The target is the imidazole glycerol phosphate synthase subunit HisF from Pseudonocardiaceae.

Target sequence: MPVTDPPTLVDVLIPCVDVSDERSTEASGVPGLRDRWDPVELIAHYAGAGVRRVLVDVVDTWERVGEAQRVVAGAAPLVEVMVSLHDGRVPSVEDCAKLLDAGAASVSVSTSAVDDPDTVSAIAARFGSDRLVGVVNARYRRGGQDGWTVYVDGGDEATGIDALTFGRTLRDLGCGAVIANCADREGTGRGFDHALTRALVEALSIPVIASGGARTVRDLHQGITEGGASYVLANKMLHSGAVTLDDIRRNPPPDGR

Starting minibinder sequence: GPPTAAERFLALLRSLLLDQIAANGLRDRPEFEEELPRTEARKARGEGPAPGVTQDEADIFEELADLYRFYRKRLAQHRAKQQ

Modelled complex:
Amino acid sequence: MPVTDPPTLVDVLIPCVDVSDERSTEASGVPGLRDRWDPVELIAHYAGAGVRRVLVDVVDTWERVGEAQRVVAGAAPLVEVMVSLHDGRVPSVEDCAKLLDAGAASVSVSTSAVDDPDTVSAIAARFGSDRLVGVVNARYRRGGQDGWTVYVDGGDEATGIDALTFGRTLRDLGCGAVIANCADREGTGRGFDHALTRALVEALSIPVIASGGARTVRDLHQGITEGGASYVLANKMLHSGAVTLDDIRRNPPPDGR
Amino acid sequence: GPPTAAERFLALLRSLLLDQIAANGLRDRPEFEEELPRTEARKARGEGPAPGVTQDEADIFEELADLYRFYRKRLAQHRAKQQ
């Protein structure tokens, strides 16, 4: 079989685009966009730069699923779309199908894993694990000296469950991948929590996506090289235009990888 | 029949609560079971730890109270769905 080049950072990068009312929740700072509020135009920009996957994080409730379907349908010809609606709630197998039928490659779950595990399990059984991505939204336990504990409901509800047990629960429900998000690192620019990422990679046999805390191209590389993630997720740093896809291409991994 | 995913999750939560009690050396302290609801009530009121409790003990109690509250909520939700 032909030998392919090793994957570049762009190949494993998942930009996150936050959406409400069919529009980006904040104006993008990416240069050259005609409409800084149009999530599909932004995704087309990413696709033209070689991005293969995006996370469309729709903050709206399921009463507005038709709007989410239209964004997904616009984006799906351009990239593989992972979609989250209403903070990772999926009310039924039929509702999950609405997003997949609109063209989503996968649907993200978090709160539904604890509120309605039977439905999550049924989704995995019906569509396959490769259509379902679990989210571990973790915060430091006891100031970071004793691991991580998981929050749900957009961060409003502490579960008291450790991150590794929660990750295994998501896998056992049938998720085919897990986002390892360190909420305490979000917005800090201190990089991903590599201990969290590595712990989940080692505990789970499914792909792990590093999330939370990245601000630089080096931070993104380190999610792979230090954390062992299969993919890295970035939101504000790309959306704002502070770091461009050209910046990513020009900055190869540091010596020693 | 075999347990549903919801039933397995509830069993897991109960097991985690018991395991954390054991891991923190609280199995031999039967007064602890009475303390979880009191810790939850104090947390809901925004109060600090009870007098004579170290910060380490208070941190343990708060984390156990989170799991206890979470378990009770999910148990109640499950029971409501069975009706």

All structures and binding effects described here are computed predictions rather than measurements.

## Step 1: Ala5Leu and Phe70Trp

Ala5, in the binder's first helix, contacts target Pro117 and Asp118, while Phe70, in its third, rests against target Val114, Glu157, Thr159 and Ile161. For the Ala5Leu/Phe70Trp variant, the predicted result is a large loss of binding relative to the starting sequence, which remains the parent. Leu5 only grazes the target, and Trp70 gains contacts but leaves Ile161, as do binder Phe9 and Leu16. The larger side chains may disturb this hydrophobic cluster.

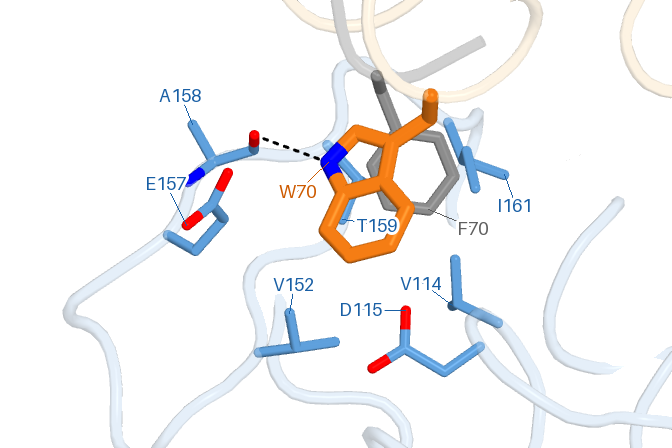
Phe70Trp near target Val114, Glu157 and Ile161, with the old side chain gray, the new one orange and target residues blue. Only one of the repeated predictions is pictured each time, with dashes for its possible hydrogen bonds; the text counts only contacts that most of the models share.

## Step 2: Ala6Gly and Glu63Asp

Binder Ala6 makes a backbone hydrogen bond to target Asp118, and Glu63, in the third helix, forms salt bridges with target Arg141 and Arg142. Given both mutations, predicted binding stays level, and the parent sequence is retained. Gly6 keeps the hydrogen bond, which needs no side chain. Asp63 keeps both salt bridges and hydrogen-bonds to target Gln145, so a shorter acid appears adequate.

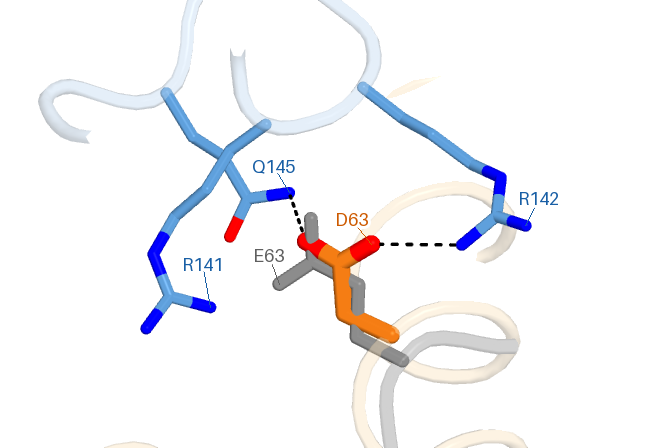
Glu63Asp with target Arg141, Arg142 and Gln145.

## Step 3: Thr4Val and Phe70Pro

Thr4, just before the binder's first helix, brushes target Asp118, while Phe70 covers the patch around target Val114 and Ile161. For this variant, the expected strength of binding shrinks sharply, and it is set aside. No reliable bound arrangement emerges. Proline is the likelier cause, since it removes the aromatic ring and tends to break helices.

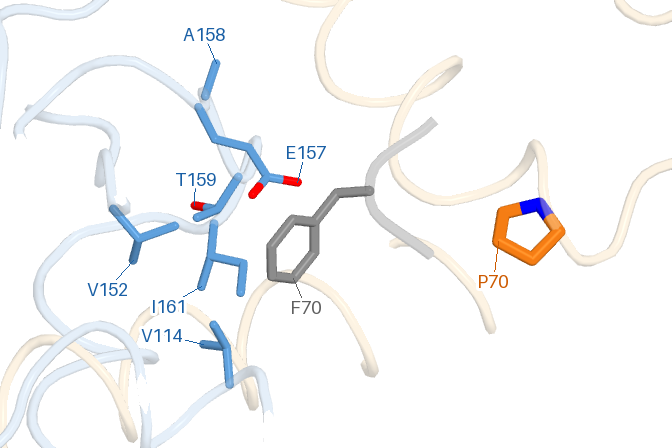
Phe70Pro laid onto the parent's pose, near target Val114, Glu157 and Ile161.

## Step 4: Leu13Phe and Gln77Glu

Leu13, in the binder's first helix, lies against target Ile161, and Gln77, in the third, lightly contacts target Asp115. The modelled result is a loss relative to the parent sequence, so neither mutation is kept. Phe13 still reaches Ile161, but binder Phe9 and Leu16 no longer do, and Glu77 puts a negative charge beside Asp115. Crowding, repulsion or both could be responsible.

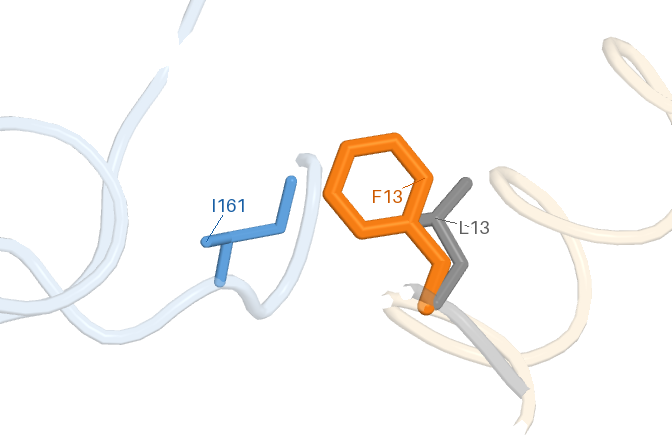
Leu13Phe beside target Ile161.

## Step 5: Phe9Asn and Lys73Met

Phe9, in the binder's first helix, nestles among target Val114, Pro117, Ile161 and Thr169, and Lys73, in the third, pairs with target Glu157. Predicted binding drops steeply, and the parent sequence stands. The variant cannot be placed on the target with confidence. Asparagine is a polar occupant for a largely nonpolar site and methionine cannot form a salt bridge, so either may contribute.

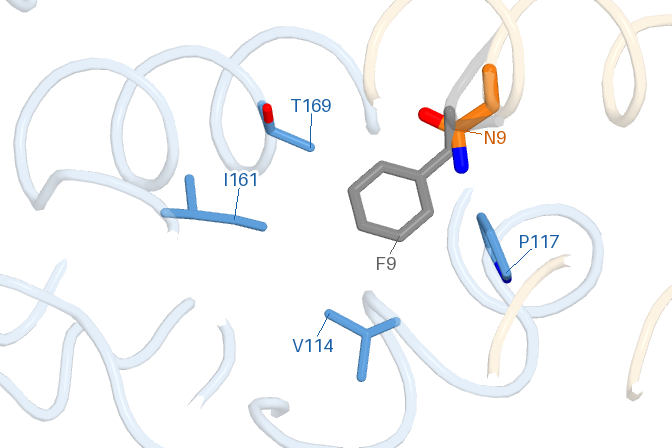
Phe9Asn laid onto the parent's pose, among target Val114, Pro117, Ile161 and Thr169.

## Step 6: Ser15Thr and Arg29Gln

Neither Ser15, in the binder's first helix, nor Arg29, in the second, touches the target consistently. The computed strength of binding grows, and this variant becomes the parent sequence. The new residues also stay clear of the target, and binder Leu16 loses its contact with target Thr165. The contacts do not explain the gain.

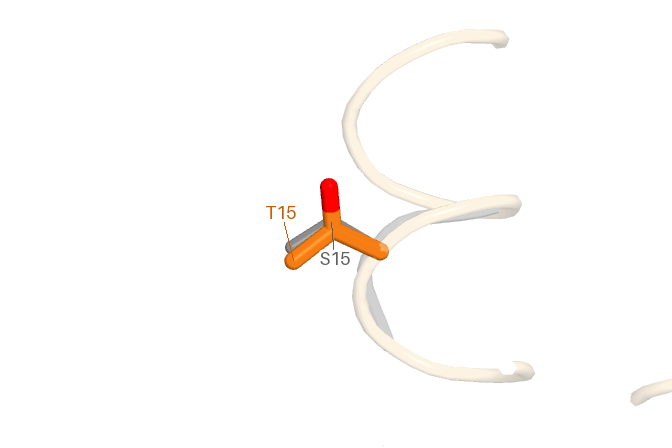
Ser15Thr, with no target residue close enough to be drawn.

## Step 7: Leu16Phe and Glu63Lys

Binder Leu16 leans on target Ile161, while Glu63 forms a salt bridge with target Arg141 and hydrogen-bonds to Arg142 and Gln145. The predicted result is a large loss, and both mutations are discarded. Phe16 makes only glancing contacts, and Lys63 pairs with target Asp146 but sits close to the positive Arg141. Charge repulsion and poorer packing, with binder Phe9 and Leu12 also losing contacts, probably outweigh the new pair.

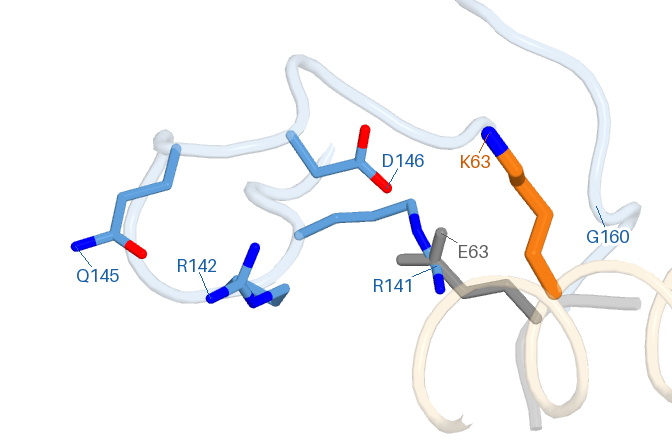
Glu63Lys near target Arg141, Arg142 and Asp146.

## Step 8: Thr4Ser and Leu67Phe

Binder Thr4 skims target Asp118, and Leu67, in the third helix, sits against target Gly160. Modelled binding drops markedly, leaving the parent sequence unchanged. Ser4 behaves much like threonine, but Phe67 shifts to target Ile161, while binder Leu16 and Leu12 lose their hold on Ile161 and Thr165, respectively. The ring may intrude on space that the first helix needs.

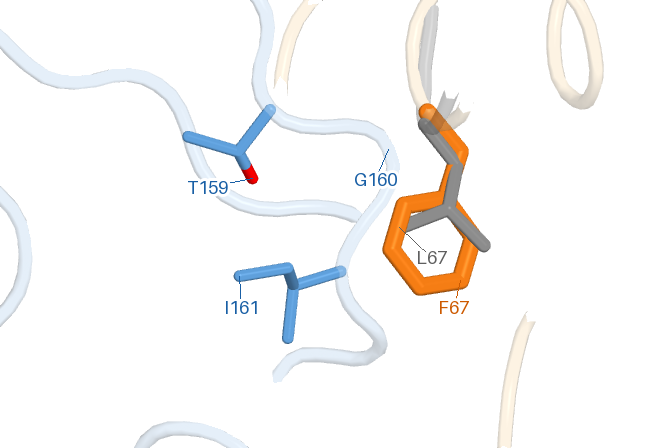
Leu67Phe beside target Thr159, Gly160 and Ile161.

## Step 9: Asp66Gln and Lys73Asp

In the binder's third helix, Asp66 pairs with target Arg142 and touches Ala158, while Lys73 pairs with target Glu157. The expected strength of binding shrinks greatly, and the variant is rejected. It yields no dependable model of the complex. Neither salt bridge can survive these mutations, and Asp73 would face another acid, which together plausibly accounts for the loss.

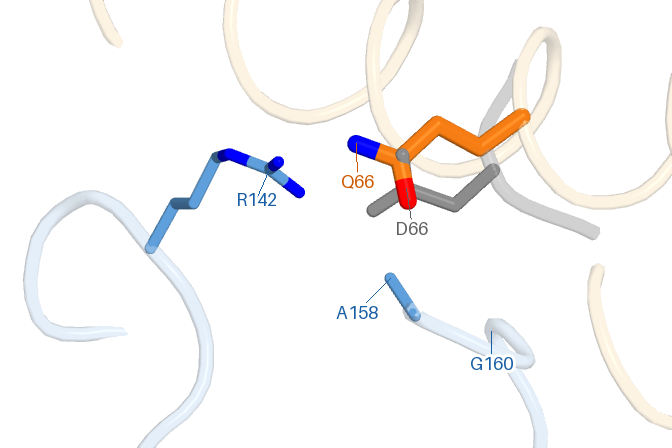
Asp66Gln laid onto the parent's pose, near target Arg142 and Ala158.

## Step 10: Leu26Phe and Ile60Arg

Leu26, in a binder loop, has no lasting target contact, and Ile60, in the third helix, just reaches target Gln145. The predicted result is a gain over the parent sequence, and both mutations are carried forward. Phe26 remains off the interface and Arg60 still only brushes Gln145. Binder Leu16 regains target Thr165, while Arg74 loses a hydrogen bond to target Val114. These small shifts offer no clear explanation.

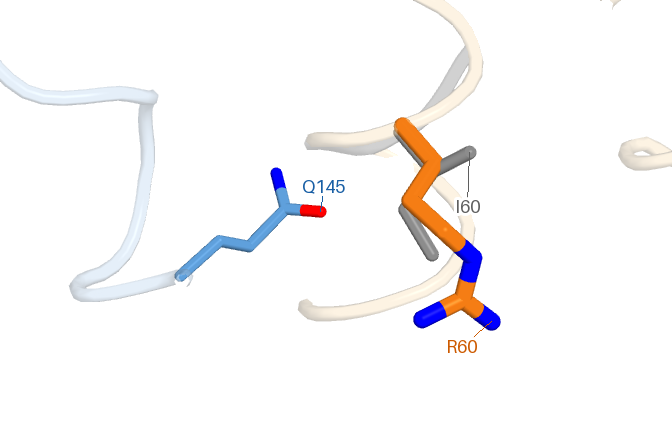
Ile60Arg near target Gln145.

## Step 11: Pro51Asp and Arg60Glu

Pro51, in a binder loop, makes no steady contact, and Arg60 lies at the margin near target Gln145. Computed binding stays level, so the parent sequence is kept. Asp51 adds no contact, whereas Glu60 engages target Gln145 and Arg141, and binder Glu63 switches its salt bridge from Arg141 to Arg142. The acids may largely be sharing out partners already in use.

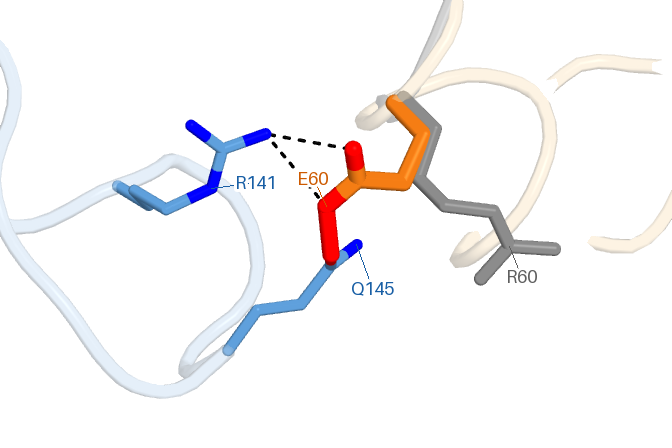
Arg60Glu with target Arg141 and Gln145.

## Step 12: Phe9Leu and Glu62Tyr

Binder Phe9 contacts target Val114, Pro117, Ile161 and Thr169, and Glu62, in the third helix, rests on target Arg142. The predicted strength of binding persists, and the parent sequence is not replaced. Leu9 retains only Val114, Tyr62 leaves the interface, and binder Asp66 loses its salt bridge to Arg142. A smaller hydrophobic residue thus seems tolerable at position 9, although new contacts from binder Asp56 and Arg60 to target Gly143 may compensate.

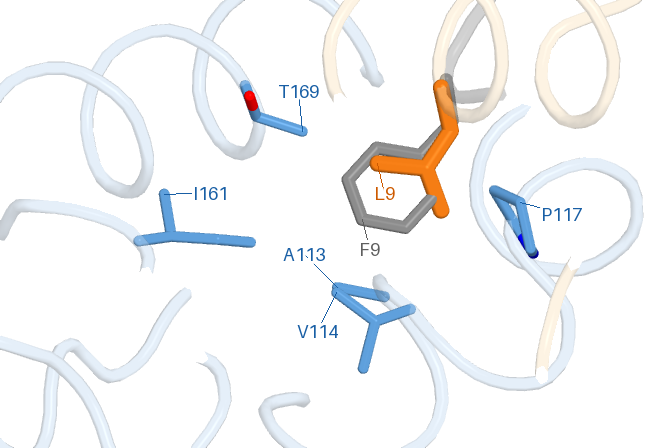
Phe9Leu among target Val114, Pro117, Ile161 and Thr169.

## Step 13: Ala6Tyr and Lys81Arg

Binder Ala6 touches target Pro117 and hydrogen-bonds to Asp118, while Lys81, late in the third helix, bonds to the backbone of target Asp115 and pairs with Asp116. The modelled result is parity with the parent sequence, which is retained. Tyr6 adds a contact with Asp115, but Arg81 lacks the salt bridge and binder Phe9 leaves Pro117. Both hydrogen bonds remain, and the other changes may cancel.

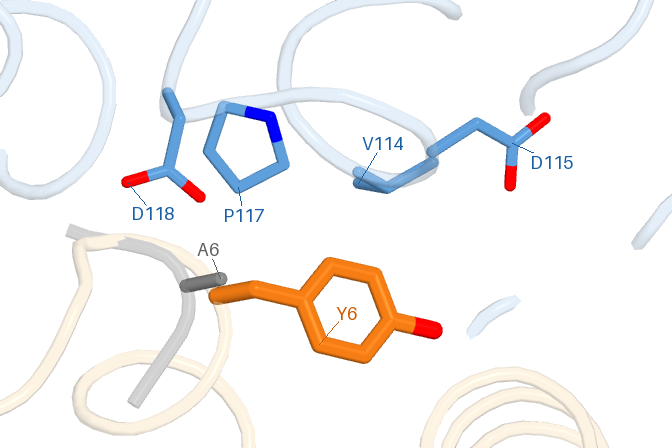
Ala6Tyr near target Asp115, Pro117 and Asp118.

## Step 14: Phe70Trp and Lys73Glu

Binder Phe70 and Lys73 both meet target Glu157, the former also covering Val114, Thr159 and Ile161. Predicted binding drops, and neither mutation is adopted. Trp70 again gains target Val152 and gives up Ile161. Glu73 sets a like charge beside Glu157, which also loses its salt bridge with binder Arg74. Both packing and electrostatics probably suffer.

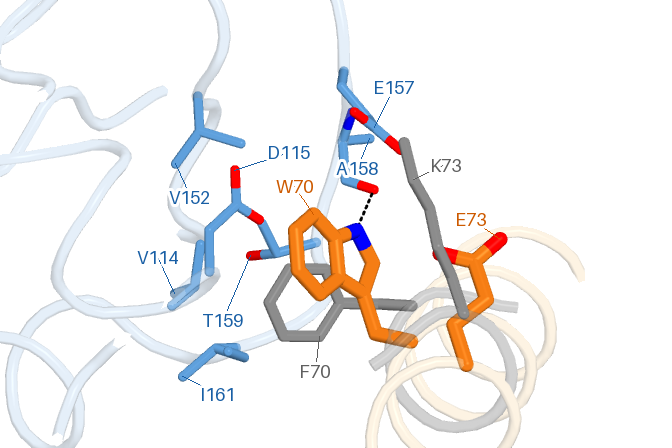
Phe70Trp and Lys73Glu near target Val152, Glu157 and Ile161.

## Step 15: Glu63Asp and Phe70Arg

Binder Glu63 engages target Arg141 and Arg142, and Phe70 occupies the patch around target Val114 and Ile161. The computed strength of binding shrinks substantially, and the parent sequence stands. No convincing complex is obtained. Because Glu63Asp was tolerated in step 2, the likelier cause is the charge that Arg70 brings to a hydrophobic site.

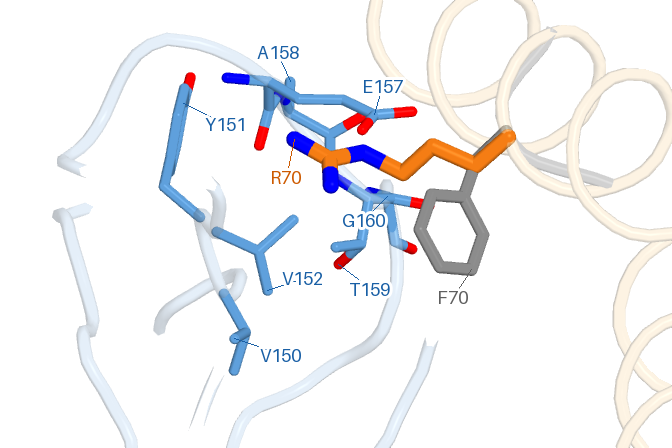
Phe70Arg laid onto the parent's pose, near target Val152, Glu157 and Thr159.

## The resulting design and the target's preferences

The best design is that of step 10, carrying Ser15Thr, Leu26Phe, Arg29Gln and Ile60Arg. It is predicted to bind far better than the starting sequence, with a confidently modelled interface.

Final sequence: GPPTAAERFLALLRTLLLDQIAANGFRDQPEFEEELPRTEARKARGEGPAPGVTQDEADRFEELADLYRFYRKRLAQHRAKQQ

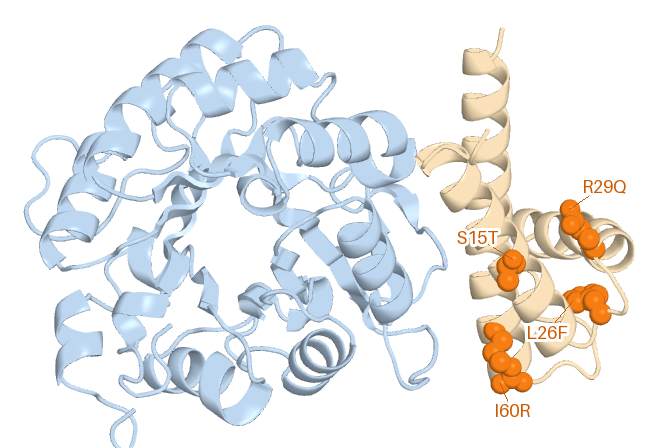
The final complex, with the target pale blue, the binder pale orange and side chains that differ from the start as orange spheres.

The predictions favor a hydrophobic core of binder Phe9, Leu12, Leu13, Leu16, Leu67 and Phe70 over target Val114, Pro117, Gly160, Ile161 and Thr165. Phenylalanine is preferred at position 70, while position 9 also appears to accept leucine. Around this core, they favor acids at binder positions 63 and 66, facing target Arg141 and Arg142, and bases at 73 and 74, facing target Glu157 and Asp115. Binder positions 6, 60 and 81 are more permissive.

Because mutations came in pairs, individual effects remain inferences. The predicted gains arise away from the interface or at its edge, with the core residues and charged partners left in place. The predictions argue against larger aromatics at positions 13, 16, 67 and 70, polar residues or proline in the core, and charges that match those of the neighboring target residues.